Interviewer: A cysteine sits in a proline-rich loop at this binding site. What protein is it part of?

Designer: The target is a SUF system Fe-S cluster assembly protein from Rhodospirillales. All structures and binding outcomes here are computed, not measured.

Interviewer: The target's sequence is: MDDRTNERDRLEVAPAPQTGADFAHPYLGGFGEKQAEEGMQALSGDILPEGATVASPDAVEAALRTVHDPEIPVNIYDLGLIYACEVDEKGDCDITMTLTAPACPVAGEMPQQVADAVAAVEGIGVVCVTLTWTPPWRPEMMSEDAKMALDFF

The starting minibinder is: SYMEKVLKEFREVIFEVFKLLEENGYEGREEAIDKILEFIEKIPGLSKELFKAMMETYEELVEENGSSQSYYSLFVAALFRYKEKLEREKRNQ

How do they meet?

Designer: The binder's helix 4 lays Val76 and Phe80 on a hydrophobic surface that includes target Ile72, Trp137 and Leu150. From helix 2, Tyr26 covers the target's Cys104 loop and Arg29 pairs with target Glu71. Helix 3 reaches target Arg138 and the target's C-terminal tail.

Interviewer: The first candidate combines K5E, M55F and L79F. What happens?

Designer: Predicted affinity is higher, making this the running best. In helix 3, binder Met55 has no lasting contact, whereas Phe55 reaches target Pro139 and Phe152. In helix 4, Phe79 rests against target Leu150 as leucine does, and position 5 in helix 1 stays off the interface. The added aromatic packing may explain the gain, but no change is isolated.

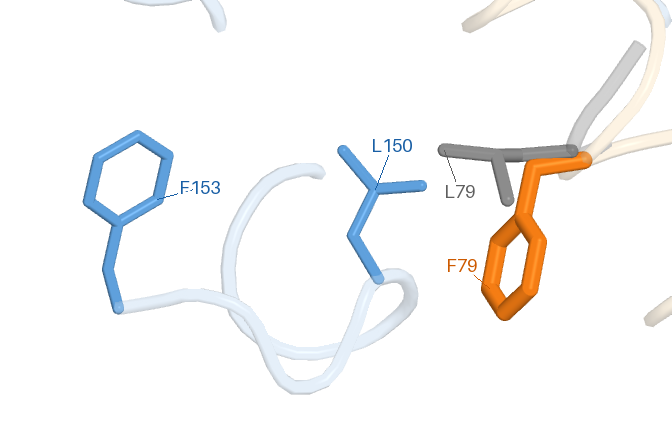
L79F is shown with target Leu150 and Phe153, the old side chain in gray, the new in orange and the target in blue. Dashes in these pictures mark polar contacts in a single prediction; the discussion ignores those that don't recur across predictions.

Interviewer: What about adding F51Y, F79Q and R81Q?

Designer: The modelled interface deteriorates, so all are dropped. Binder Arg81 in helix 4 hydrogen-bonds to the backbone of target Glu71 and touches Pro73; glutamine does neither. Binder Gln79 puts a polar group against target Leu150, while Tyr51 in helix 3 trades target Leu150 and Phe152 for Phe153. The binder also shifts, leaving the blame hard to divide.

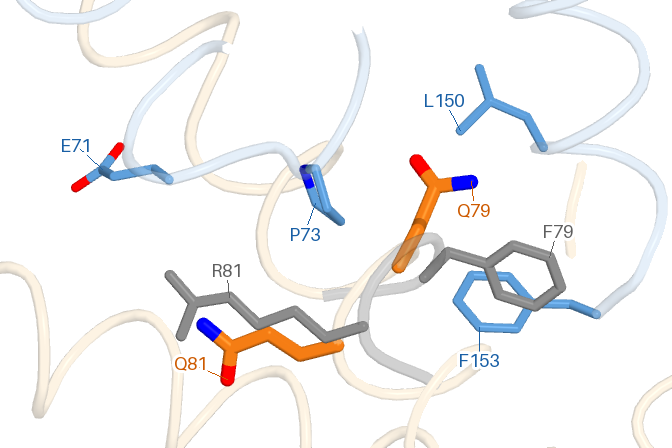
F79Q and R81Q appear with target Glu71, Pro73, Leu150 and Phe153.

Interviewer: How does Q69S fare?

Designer: Predicted affinity is about the same, and glutamine stays. This helix 4 residue exchanges contact with target Pro136 for contact with Thr100 and a hydrogen bond to the Trp137 backbone. The binder settles differently, with gains and losses that may cancel.

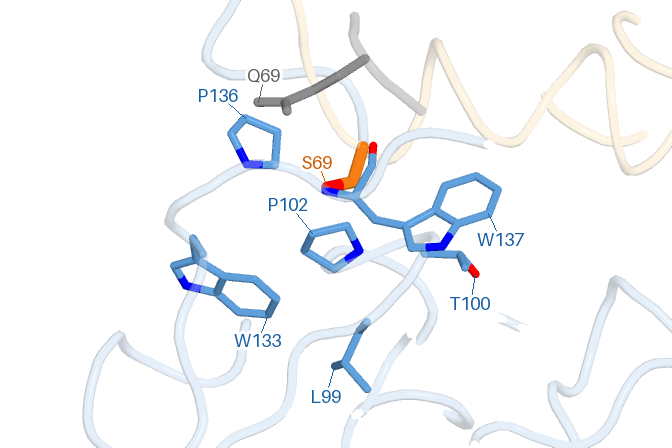
Q69S is shown among target Thr100, Pro102, Pro136 and Trp137.

Interviewer: And I33K, in helix 2?

Designer: The modelled interface holds level, so the change is not kept. Lysine preserves isoleucine's contact with target Glu71 and adds a salt bridge. However, binder Arg81 loses its hydrogen bond to that same residue, so one polar interaction may simply replace another.

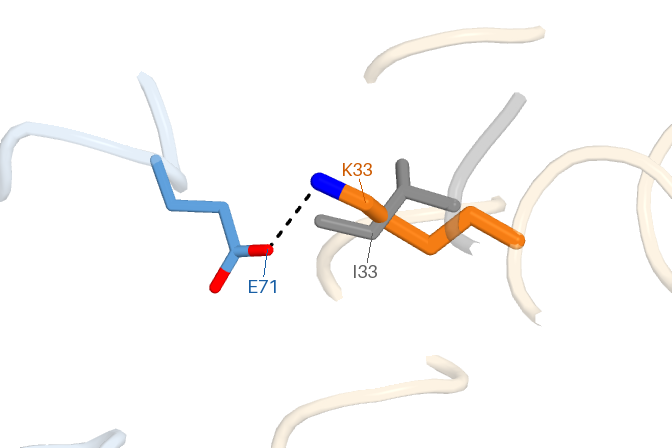
I33K appears beside target Glu71.

Interviewer: What does S68D do?

Designer: It improves the modelled interface and joins the running best. Neither serine nor aspartate at this loop position stays in touch with the target. Binder Gln69 gains contact with target Pro102, and binder Tyr72 loses a hydrogen bond to target Arg138, which hardly explains the result. Aspartate can stabilize the start of a helix, here perhaps helix 4, but that is conjecture.

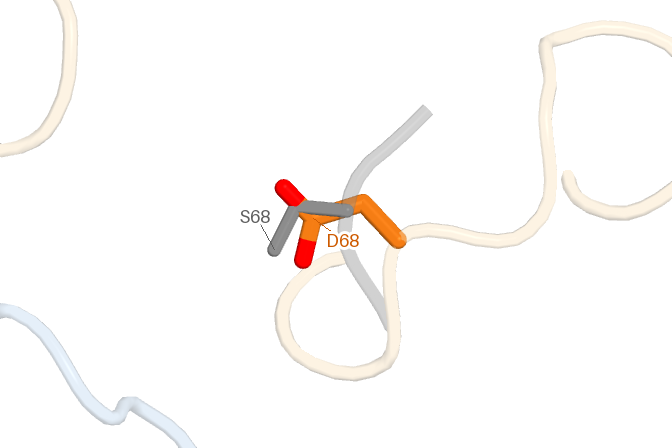
S68D is shown with no target residue near enough to draw.

Interviewer: What comes of F51K?

Designer: Higher predicted affinity, so it is carried forward. Phenylalanine leans on target Leu150, whereas lysine hydrogen-bonds to that residue's backbone and lies against target Phe152. Binder Phe55 and Phe75 also gain contact with Phe152, and binder Lys48 forms a salt bridge with target Asp151. Lysine's greasy stem and charged tip seem suited to this aromatic, acidic tail.

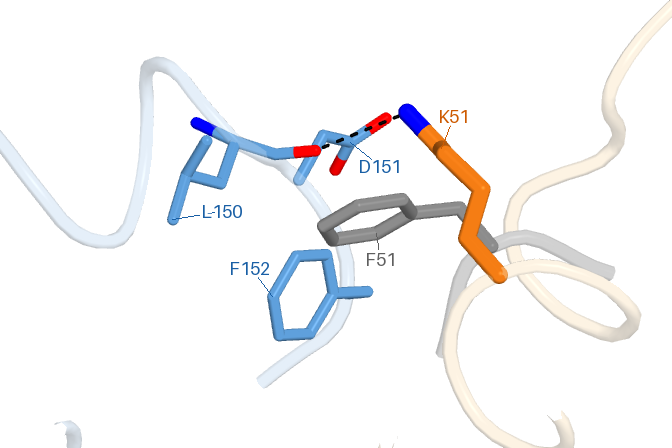
F51K appears with target Leu150, Asp151 and Phe152.

Interviewer: And K51Y at that same position?

Designer: Predicted affinity is far lower, and lysine stays. Tyrosine also hydrogen-bonds to the backbone of target Leu150, so that bond alone cannot explain lysine's advantage. The ring sits against Leu150 instead of Phe152, and binder Phe55 loses target Phe152 and Phe153. The packing of the whole tail probably matters.

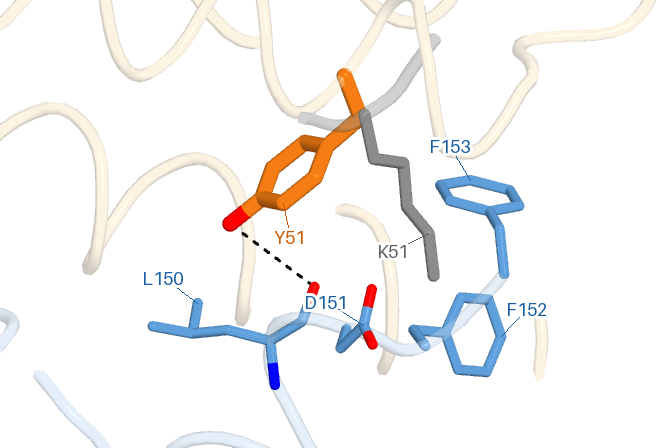
K51Y is shown with target Leu150, Asp151, Phe152 and Phe153.

Interviewer: How about F80T, in helix 4?

Designer: The modelled interface deteriorates, so threonine is set aside. Binder Phe80 spans target Ile72, Pro73, Val74, Met142, Ala146 and Leu150. Threonine reaches only Ile72 and Pro73, presumably leaving much of this hydrophobic pocket empty.

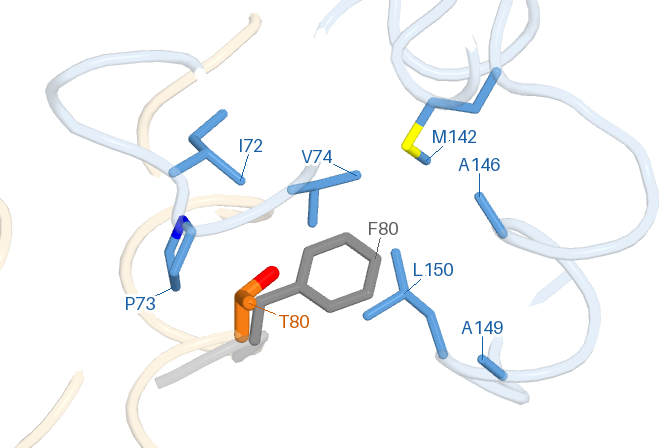
F80T appears among target Ile72, Pro73, Val74, Met142, Ala146 and Leu150.

Interviewer: What happens with K48Y, S70Q and F75W together?

Designer: This candidate has far lower predicted affinity and is discarded. Binder Tyr48 touches target Asp151 and Phe152 but cannot keep lysine's salt bridge. In helix 4, Gln70 reaches target Phe31, and the bulkier Trp75 remains on target Phe152. Binder Lys51 also loses its backbone hydrogen bond. Disruption around the tail is plausible, though no single change can be blamed.

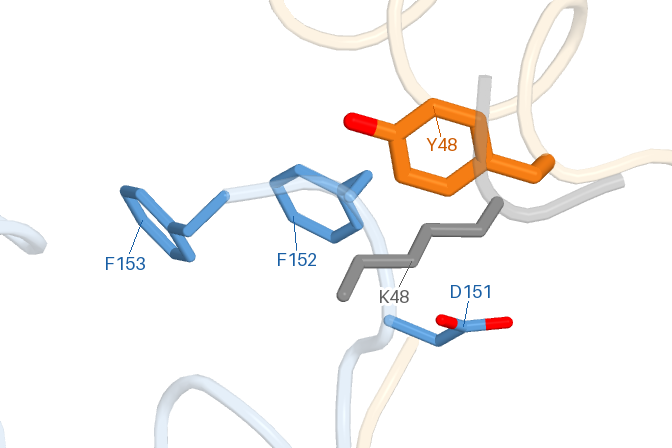
K48Y is shown with target Asp151, Phe152 and Phe153.

Interviewer: And S70W by itself?

Designer: Predicted affinity is lower, so serine remains. It only grazes target Thr100, Ala101 and Pro102, while tryptophan presses against Ala101. The contacts show no clear cause, but there may be little room beside this loop.

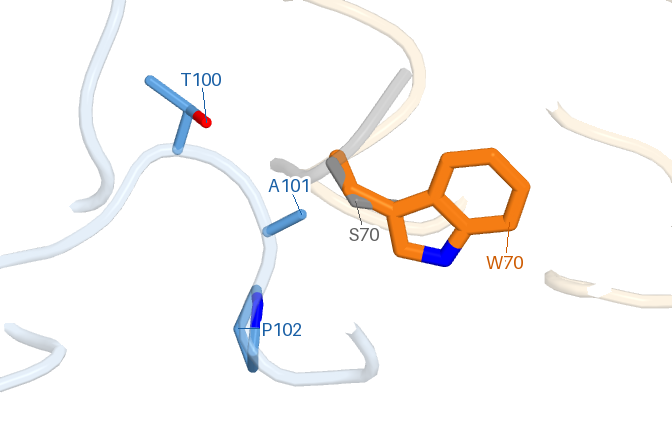
S70W appears beside target Thr100, Ala101 and Pro102.

Interviewer: What does E59D do in helix 3?

Designer: It leaves predicted affinity essentially unchanged and is not adopted. The shorter acid keeps the salt bridge to target Arg138 and no longer sits near the like charge of target Glu140, suggesting that repulsion costs little.

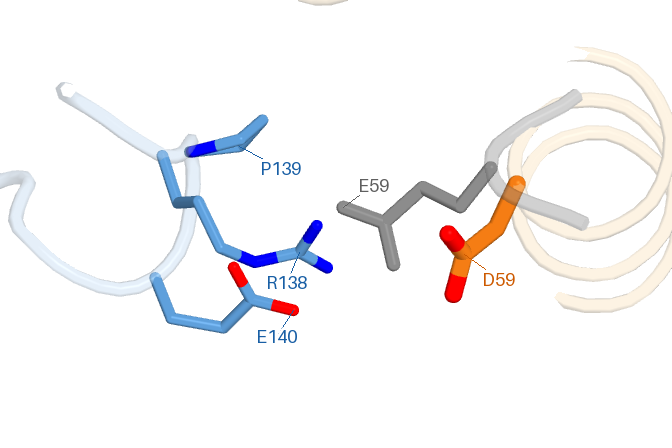
E59D is shown with target Arg138, Pro139 and Glu140.

Interviewer: How does Y72Q compare?

Designer: The modelled interface is about as good, and the running best stands. From helix 4, tyrosine lies along target Trp137, Arg138 and Pro139 and hydrogen-bonds to Arg138. Glutamine retains only Trp137. The contacts do not explain why that loss is tolerated.

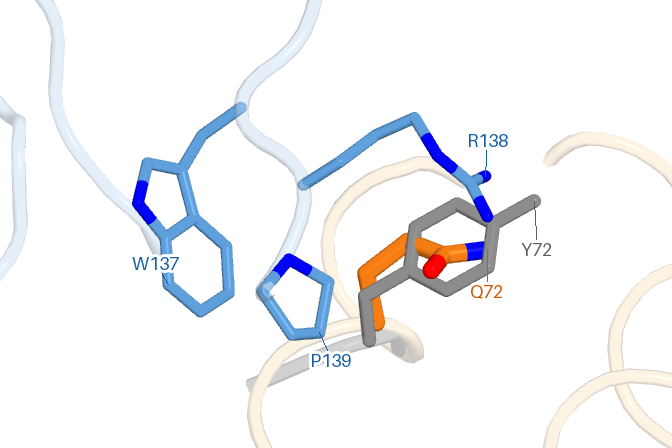
Y72Q appears with target Trp137, Arg138 and Pro139.

Interviewer: What about combining I43V, E56K and Q69S?

Designer: Predicted affinity stays roughly where it is, and none is kept. Binder positions 43, in a loop, and 56, in helix 3, have no persistent target contact before or after. Binder Gln69 hydrogen-bonds to the backbone of target Leu99 and touches Pro102 and Pro136, while serine merely brushes Pro136 and Trp137. Again, glutamine looks dispensable.

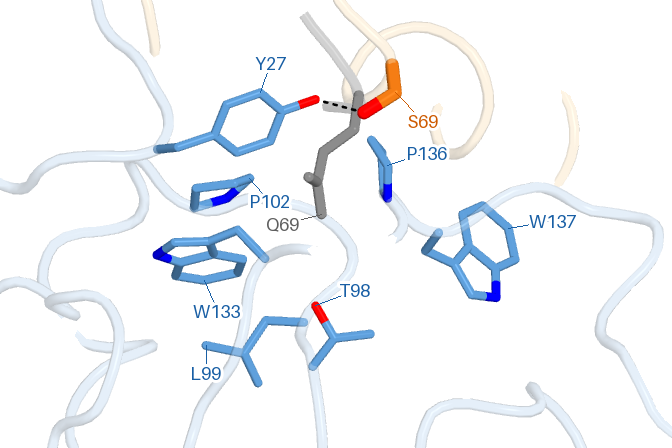
Q69S is shown among target Leu99, Pro102, Pro136 and Trp137.

Interviewer: And F80M?

Designer: Methionine gives lower predicted affinity, so phenylalanine stays. It reaches the same pocket residues except target Met142, and binder Glu30 comes near the like charge of target Glu71. Hydrophobicity alone seems insufficient; a broad, rigid ring may fill the pocket better than a flexible chain.

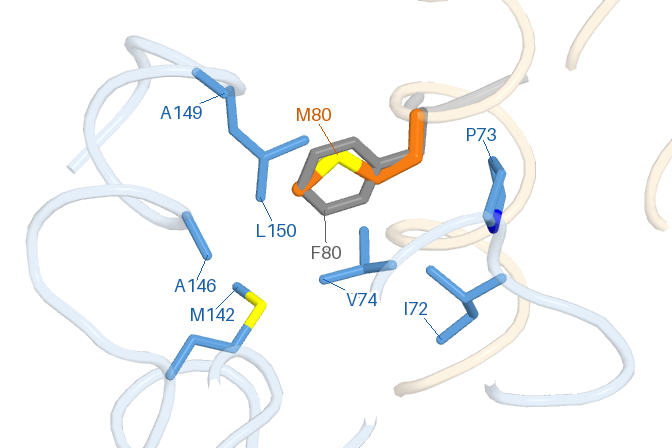
F80M appears among target Ile72, Pro73, Val74, Met142, Ala146 and Leu150.

Interviewer: What do K48I, F80N and E84D do together?

Designer: The modelled interface deteriorates sharply, and all are rejected. Binder Ile48 loses the salt bridge to target Asp151. Binder Asn80, small and polar, retains only target Pro73 and Leu150, while Asp84 in helix 4 loses glutamate's contact with target Pro73. The other changes at position 80 suggest that asparagine contributes, but its share is unknown.

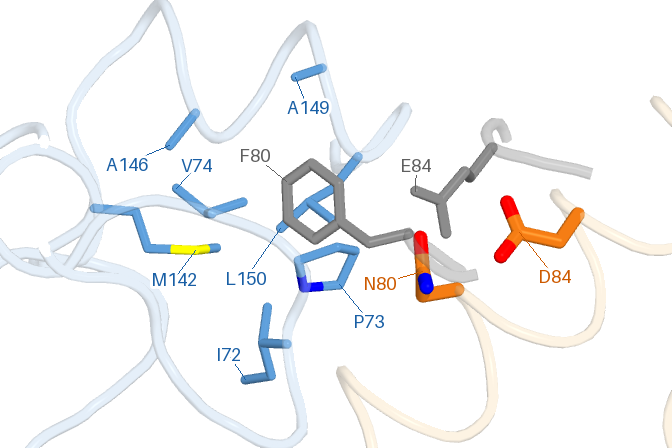
F80N and E84D are shown with target Ile72, Pro73, Met142 and Leu150.

Interviewer: Which design is best overall?

Designer: The one carrying K5E, F51K, M55F, S68D and L79F. Its predicted affinity is far higher than the starting design's, and its interface is modelled with confidence.

Its sequence is: SYMEEVLKEFREVIFEVFKLLEENGYEGREEAIDKILEFIEKIPGLSKELKKAMFETYEELVEENGSDQSYYSLFVAAFFRYKEKLEREKRNQ

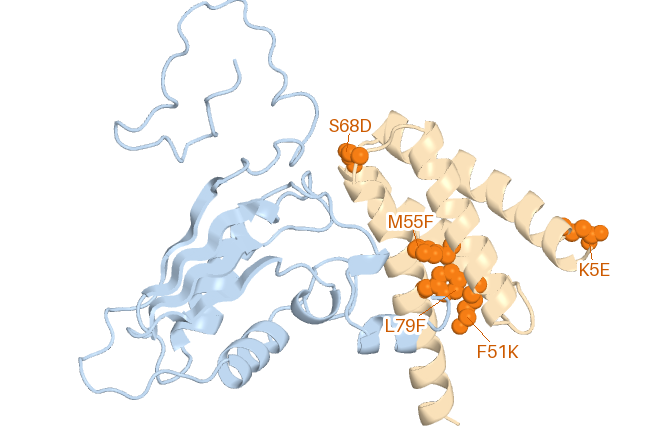
The whole complex shows the target in pale blue and the binder in pale orange, with side chains that differ from the start as orange spheres.

Interviewer: What does this target want from a binder?

Designer: The predictions favor a hydrophobic face on helix 4, with Val76 beside a phenylalanine at 80 that fills the pocket between target Ile72 and Leu150. At the target's tail, they favor lysine at binder position 51 over phenylalanine or tyrosine. Binder Phe55 and Phe79 against target Phe152, and binder Lys48 paired with target Asp151, also look useful, though that evidence comes from combined changes. Aspartate is preferred to serine at binder position 68, despite making no steady contact.

Binder Tyr26 covers the cysteine loop, and binder Arg29 and Glu63 supply salt bridges, but these, like Val76, are never varied. Binder positions 33, 59, 69 and 72 tolerate the alternatives tried. What the predictions disfavor is bulk at binder position 70, a ring at 51, and a small, polar or flexible side chain at 80.